User: What surface does this nanobody cover on its target, a putative mitochondrial acyl carrier protein from Ascomycota?
Target sequence: MLSRFSSQLRFISAVRPVIPKFQPLRFYSVARPDAEKRILKVVSSFDKIQDPKKVTPTSTFANDLGLDSLDAVEVVMAIEEEFSIQIPDKDADEITSVGDAISYITKNPEAK
Starting nanobody: QVQLQESGGGLVQAGGSLRLSCAASGQTSSIYYMGWFRQAPGKEREFVALIVWSTGRAYYADSVQGRFTISRDNAETTVYLQMNSLKPEDTAVYYCAAVLQRSIGSKDRVDYWGQGTQVTVSS

A model of the two together, with the target as the first chain:
């Protein structure tokens, strides 16, 4: 015949979880899906882009979106404002596509 | 209500230098960047250089990179364009521009224009 310890197992289980379960929160910059969504929105809002559906995660500013050099500079400025960062000139010069911007933001621990 | 006044234009021989100035007055605290555009006869106005007011960060059109330098006066709301190694194709009316943050990305992109100053580069 089984023991009547089942109620005491309830107490044993309650005592057992001395599991302080705080795992350290992972401290990430902006997650890639969030960065992608926000950057697509920023770029799509530019007036020169007549069809926002042409803005994709791989679109180049000049060739795919028809943005001139000043437009590209203003895209970088808008991204800096959206994510509350400053992008050094060397890095800004290398951001020539939506994909470049997404990659930069996801690797930047200061991006918010 | 920002007013922009350019100065420093003139006639110069190819290979020469000029320095343009643009003084801003009025409600200048809202300016995000200032810069220079130019317009040759029969052509559209084109970007030359800009400087972000708060950081001093400068950007240039490819056609002037390495030859032109934009700078600002820390004490005044004045921007300068040092133009070296001038070529006949640099001949244009040069316009000072001021841009507010809310105009970033807009088709009309510039909030305030100066009256322009003529630069003529002879061969």

Model: It covers a helical face where target L70, V73 and M77 lie among acidic D71, E74, E80 and E81, flanked by loops carrying D47 and I87. All structures and binding effects here are computed, not measured. Numbering runs sequentially along each chain, without an antibody scheme. Changes are always in the binder, and each variant is compared with the parent, the best design so far.

User: In CDR1, Y32 lies against target M77 and hydrogen-bonds to E81. In CDR3, I104 touches target E74, and the G105 backbone bonds to D47 and E74. Rate Y32S, I104V and G105A: helps, hurts, or neutral?

Model: Hurts badly, in the prediction, with no reliable pose. Serine probably cannot span tyrosine's contacts, and alanine may crowd the backbone bonds.

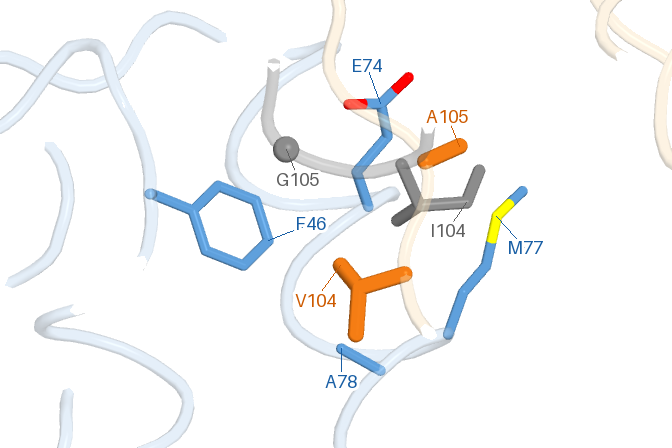
I104V and G105A on the parent's pose near target F46, E74, M77 and A78, with old side chains gray, new ones orange and the target blue. In every panel, a dashed line is a polar contact in that particular model; the text counts only contacts that most of the models share.

User: In CDR3, Q101 touches target E81, R102 has no steady partner, and K107 rests on target D47, bonding through its backbone. Do Q101R, R102P and K107R tend to improve or spoil binding?

Model: They are predicted to spoil it. None holds a steady contact, and G105 loses its bond to target D47, though binder R109 gains a salt bridge to E74. Proline may distort the loop.

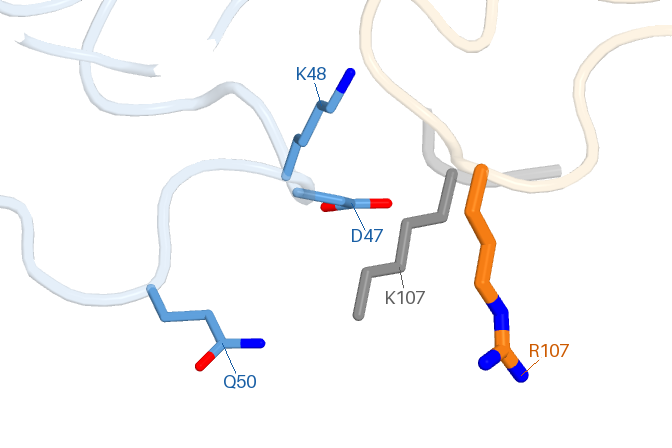
K107R near target D47, K48 and Q50.

User: Y32 meets target M77 and E81, CDR2's V52 grazes M77, and CDR3's R109 touches L70 and forms salt bridges with D68 and D71. Do Y32V, V52Y and R109Y reduce binding?

Model: Yes, predicted binding falls sharply, and no dependable complex emerges. Losing a positive charge beside the aspartates is one plausible cause.

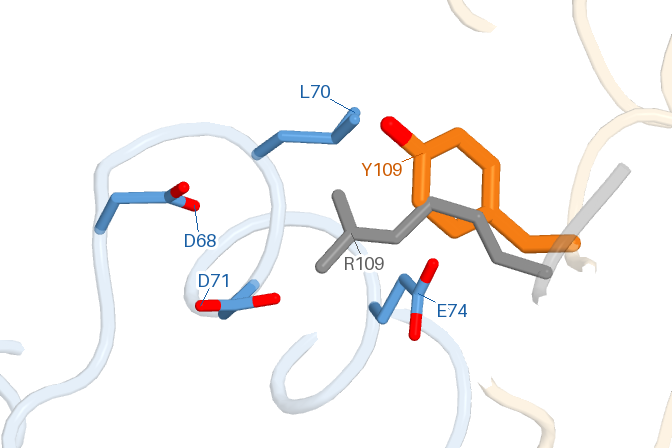
R109Y near target D68, L70, D71 and E74.

User: CDR2's R57 pairs with target E80 and D89 and bonds to the I87 backbone. CDR3's S106 skims target D47, and R109 pairs with D68 and D71. Will R57F, S106A and R109F let the binder engage more strongly?

Model: No, far less strongly, by prediction, and its placement is uncertain. Phenylalanine cannot replace either arginine's salt bridges, which probably matters on so acidic a surface.

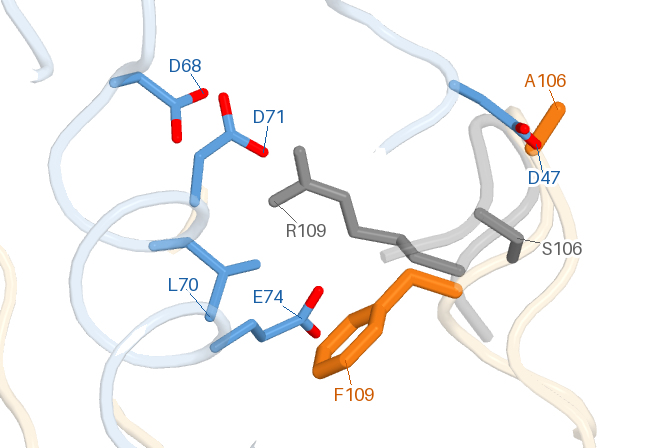
R109F and S106A on the parent's pose near target D47, D68, L70, D71 and E74.

User: CDR1's Y33 hydrogen-bonds to target E74 and lies against M77, while CDR2's Y59 covers V73. How do Y33N and Y59V rate?

Model: They are expected to hurt greatly, leaving no trustworthy pose. Asparagine may be too short to reach the glutamate while covering the methionine.

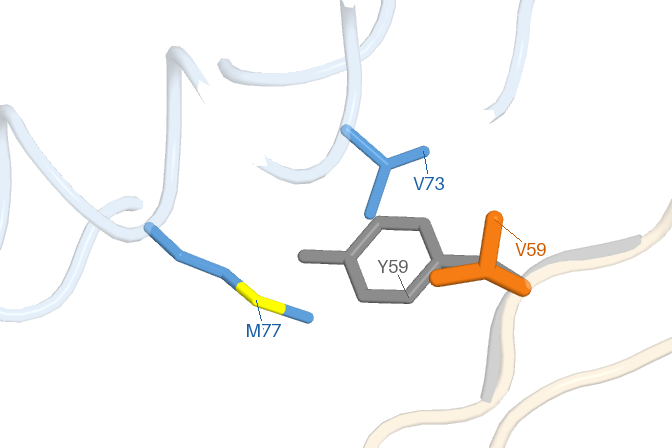
Y59V on the parent's pose near target V73 and M77.

User: Q101 touches target E81, and G105 bonds to D47 and E74. Would Q101I with G105N improve or spoil binding?

Model: Spoil it, the model suggests. I101 has no stable partner, N105 only brushes target S45, F46, D47 and E74, and binder I104 leaves E74. A side chain at 105 probably keeps the backbone from approaching closely.

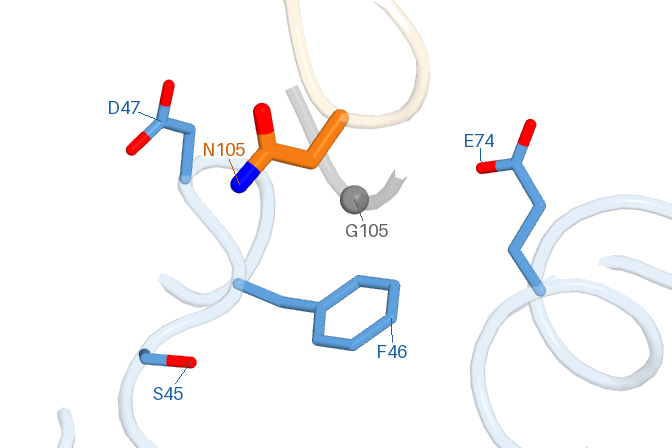
G105N near target S45, F46, D47 and E74.

User: Q101 sits against target E81 and I104 against E74. Do Q101R and I104L reduce binding?

Model: No, predicted binding holds. R101 makes no lasting contact, while L104 touches target E74 and A78. Leucine seems an acceptable hydrophobic substitute.

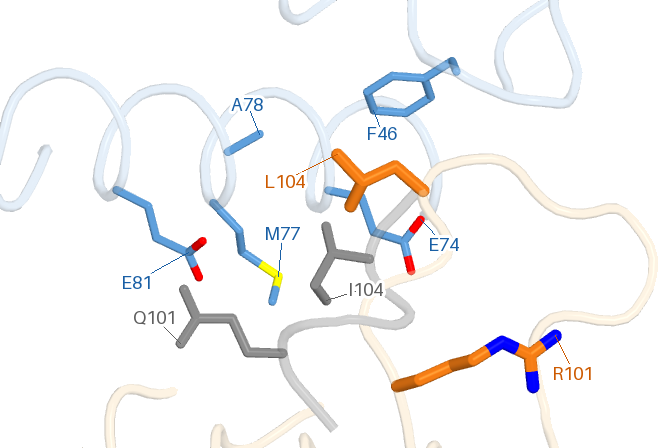
I104L and Q101R near target F46, E74, M77, A78 and E81.

User: R57 pairs with target E80 and D89, Y59 covers V73, and R109 pairs with D68 and D71. Will R57S, Y59M and R109K strengthen engagement?

Model: No, it is predicted to be much weaker, with no settled pose. Serine lacks arginine's reach and charge, and lysine keeps the charge but offers fewer hydrogen bonds. Either could contribute.

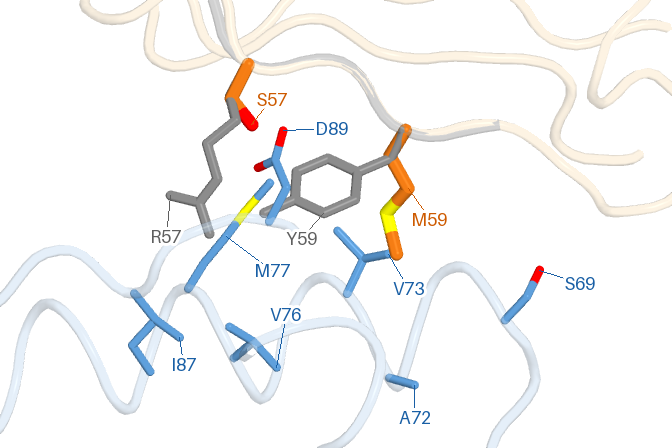
R57S and Y59M on the parent's pose near target V73, M77, I87 and D89.

User: G105 and K107 both bond to target D47 through their backbones. Rate G105I with K107W.

Model: It hurts severely in the model, which finds no convincing complex. Bulky side chains probably cannot fit where the loop hugs the target.

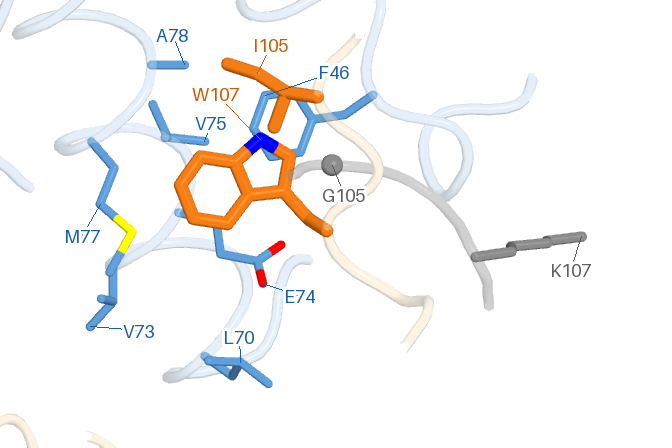
K107W and G105I on the parent's pose near target F46, L70, E74 and M77.

User: Y32 meets target M77 and E81, R57 holds E80, I87 and D89, and S106 skims D47. Are Y32H, R57I and S106R likely to improve or spoil binding?

Model: The prediction is that they spoil it. H32 only grazes its partners, I57 rests on target Q86 without salt bridges, and R106 leans on D47. The lost polar bonds likely outweigh that added contact.

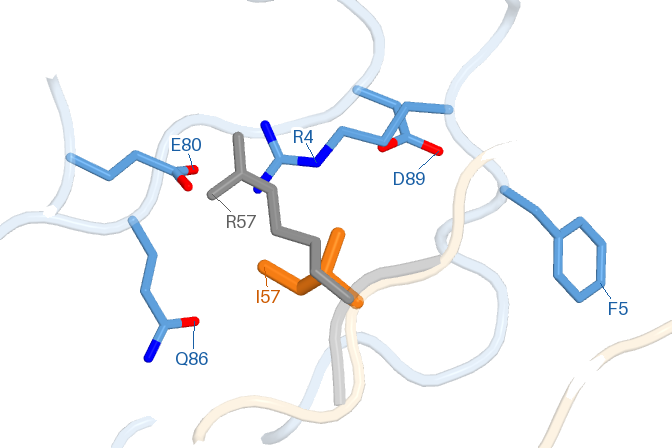
R57I near target E80, Q86 and D89, with the parent laid onto the variant's pose.

User: Y33 engages target E74 and M77, and K107 rests on D47. Do Y33K and K107R reduce binding?

Model: Yes, steeply, as computed, with no reliable docking. Lysine suits the nearby acid in charge, but probably cannot replace a ring against methionine.

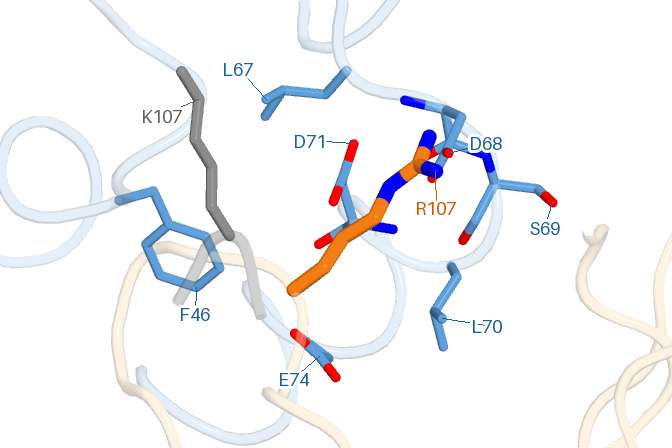
K107R on the parent's pose near target F46, D68, L70, D71 and E74.

User: I104 touches target E74, and K107 touches D47. Will I104L and K107R make the binder engage more strongly?

Model: No, about as strongly, by prediction. L104 lies against target M77 and A78, R107 only brushes D47, and binder R109 loses its bridge to D68. Since K107R is tolerated here, Y33K looks the likelier cause of the previous drop.

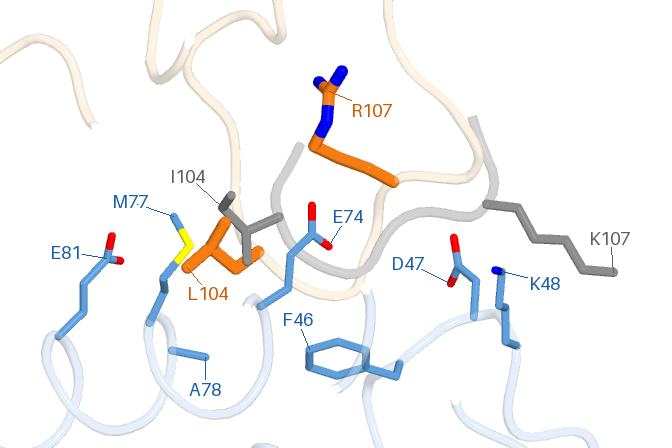
I104L and K107R near target D47, E74, M77 and A78.

User: CDR2's S54 has no steady partner, Q101 touches target E81, and K107 bonds to D47. Rate S54R, Q101L and K107A.

Model: They are predicted to help, and this variant becomes the parent. R54 forms a salt bridge with target E81, L101 rests against E81, and A107 keeps the contact and backbone bond with D47. That bond evidently needs no lysine. The new charge pair may help, but no change is isolated.

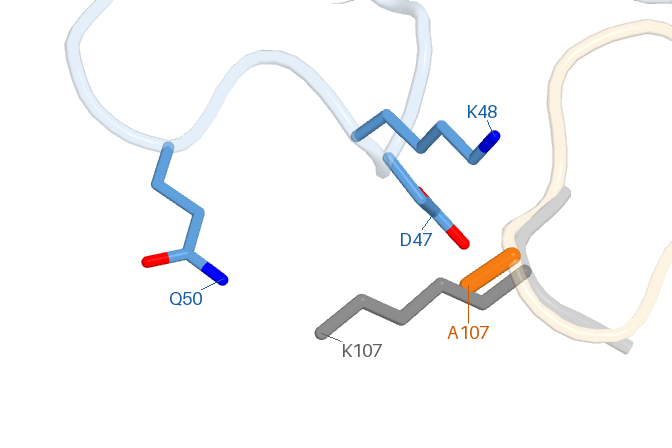
K107A near target D47, K48 and Q50.

User: In this parent, Y33 engages target E74 and M77, and A107 bonds to D47. Do Y33D and A107E tend to improve or spoil binding?

Model: They spoil predicted binding badly, and no credible pose remains. Both put negative charge beside target acids, so repulsion is likely.

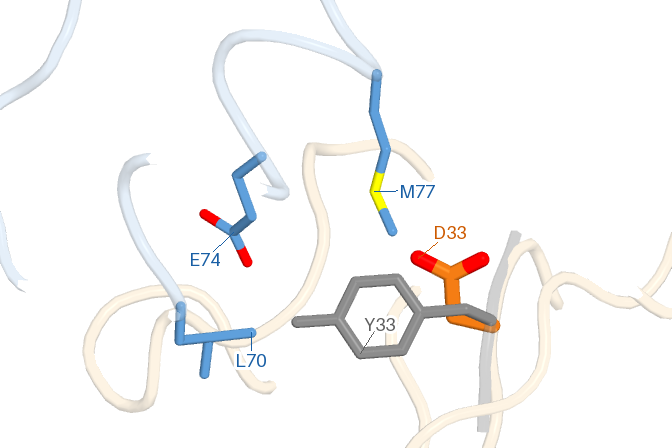
Y33D on the parent's pose near target L70, E74 and M77.

User: CDR2's A58 has no steady contact, L101 touches target E81, and A107 bonds to D47. Do A58T, L101Q and A107K reduce binding?

Model: Yes, a reduction is expected. T58 grazes target D89, Q101 hydrogen-bonds to E81, and K107 touches D47 without the backbone bond. R54 is still present, so L101 or A107 may contribute to the earlier gain, unless T58 is itself harmful.

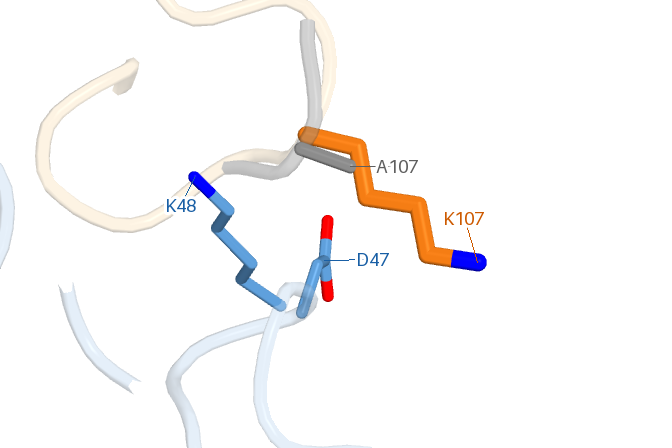
A107K near target D47 and K48.

User: Y32 and Y33 flank target M77 and bond to E81 and E74 respectively, while I104 touches E74. Will Y32K, Y33R and I104V give stronger engagement?

Model: No, far weaker in the prediction, with no clear placement. Positive charge apparently cannot make up for the rings, though valine's shorter reach may also count.

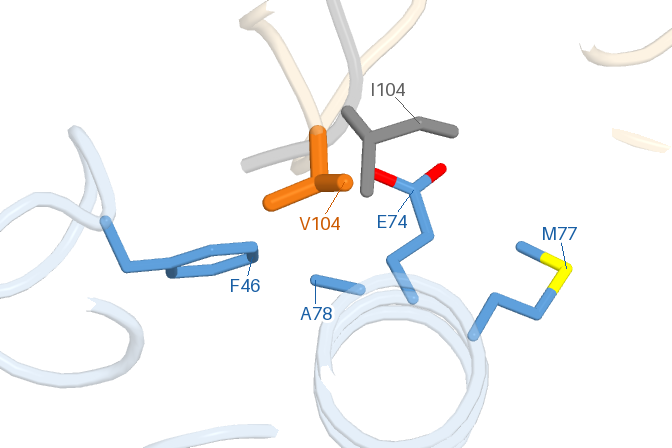
I104V near target F46, E74, M77 and A78.

User: Y33 meets target E74 and M77, and Y59 covers V73. How do Y33M and Y59D rate?

Model: They hurt heavily, as modelled, and the pose is unresolved. Methionine lacks the hydroxyl that bonds to target E74, and aspartate probably suits hydrophobic V73 poorly.

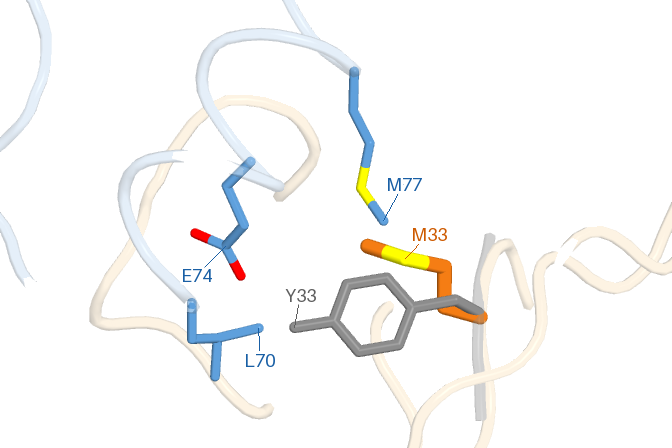
Y33M on the parent's pose near target L70, E74 and M77.

User: Y59 covers target V73, and S106 skims D47. Would Y59A with S106R improve or spoil binding?

Model: It is predicted to improve it, making this the parent. A59 still touches target V73, and R106 only brushes D47. Binder L50 gains contact with V73 and R109 with E74, while R57 loses its bridge to D89. Alanine may let the surfaces settle closer, or arginine may add general attraction; the pairing leaves this open.

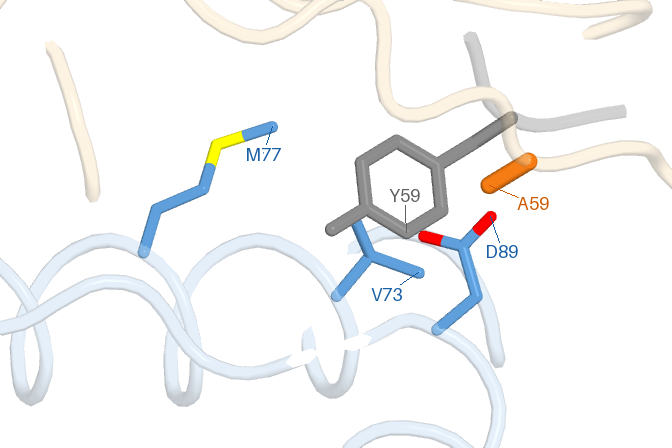
Y59A near target V73, M77 and D89.

User: R57 now pairs with target E80, bonds to the I87 backbone and touches D89, while I104 touches E74. Do R57P and I104Q reduce binding?

Model: Yes, predicted binding drops greatly, without a dependable pose. Proline removes the charge and may distort CDR2, while glutamine makes a hydrophobic position polar.

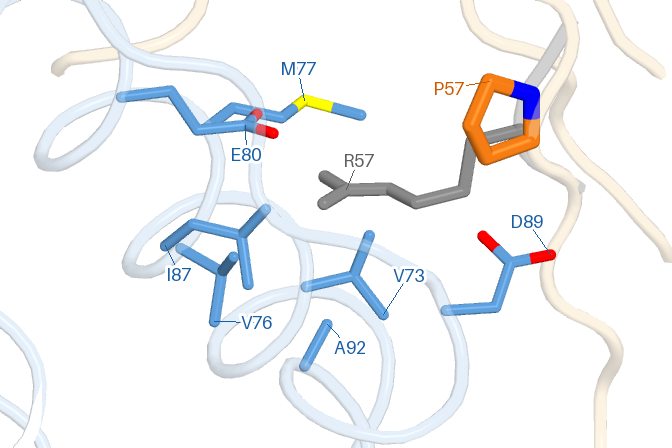
R57P on the parent's pose near target V73, M77, E80, I87 and D89.

User: Which design is best overall, and what does this target want?

Model: The best carries S54R, Y59A, Q101L, S106R and K107A. It is predicted to bind far better than the start, with a confidently modelled interface.
Final sequence: QVQLQESGGGLVQAGGSLRLSCAASGQTSSIYYMGWFRQAPGKEREFVALIVWRTGRAAYADSVQGRFTISRDNAETTVYLQMNSLKPEDTAVYYCAAVLLRSIGRADRVDYWGQGTQVTVSS

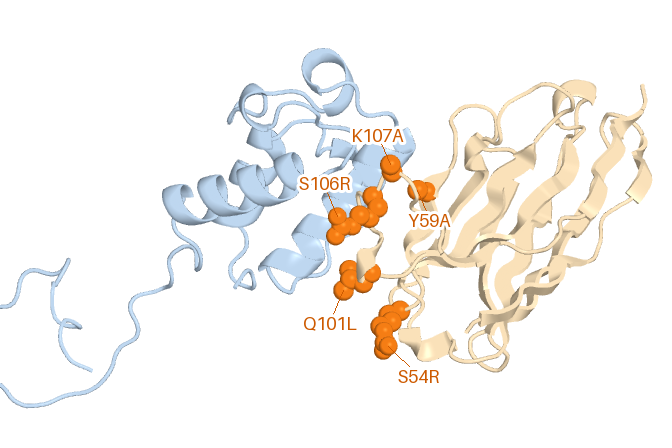
The final complex, with the target pale blue, the binder pale orange and changed side chains as orange spheres.

The predictions favor hydrophobic cover for the helical face: binder framework F37 and F47 on target L70, binder L50 and a small A59 on V73, and binder Y32 and Y33 on M77, their hydroxyls able to reach E81 and E74. They favor arginines at the acidic edges, with binder R57 at target E80 and the I87 backbone, and binder R109 at D71 and E74, despite nearby target K48. Binder R54 and R106 accompany gains, but neither holds a steady salt bridge in the final model.

In CDR3 they favor leucine at 101, isoleucine or leucine at 104, and glycine at 105 with alanine at 107, whose backbones bond to target D47. They disfavor added acids, bulk at 105, prolines in these loops, and replacing Y32, Y33, R57 or R109. Every variant combines changes, so these preferences for individual positions remain inferences.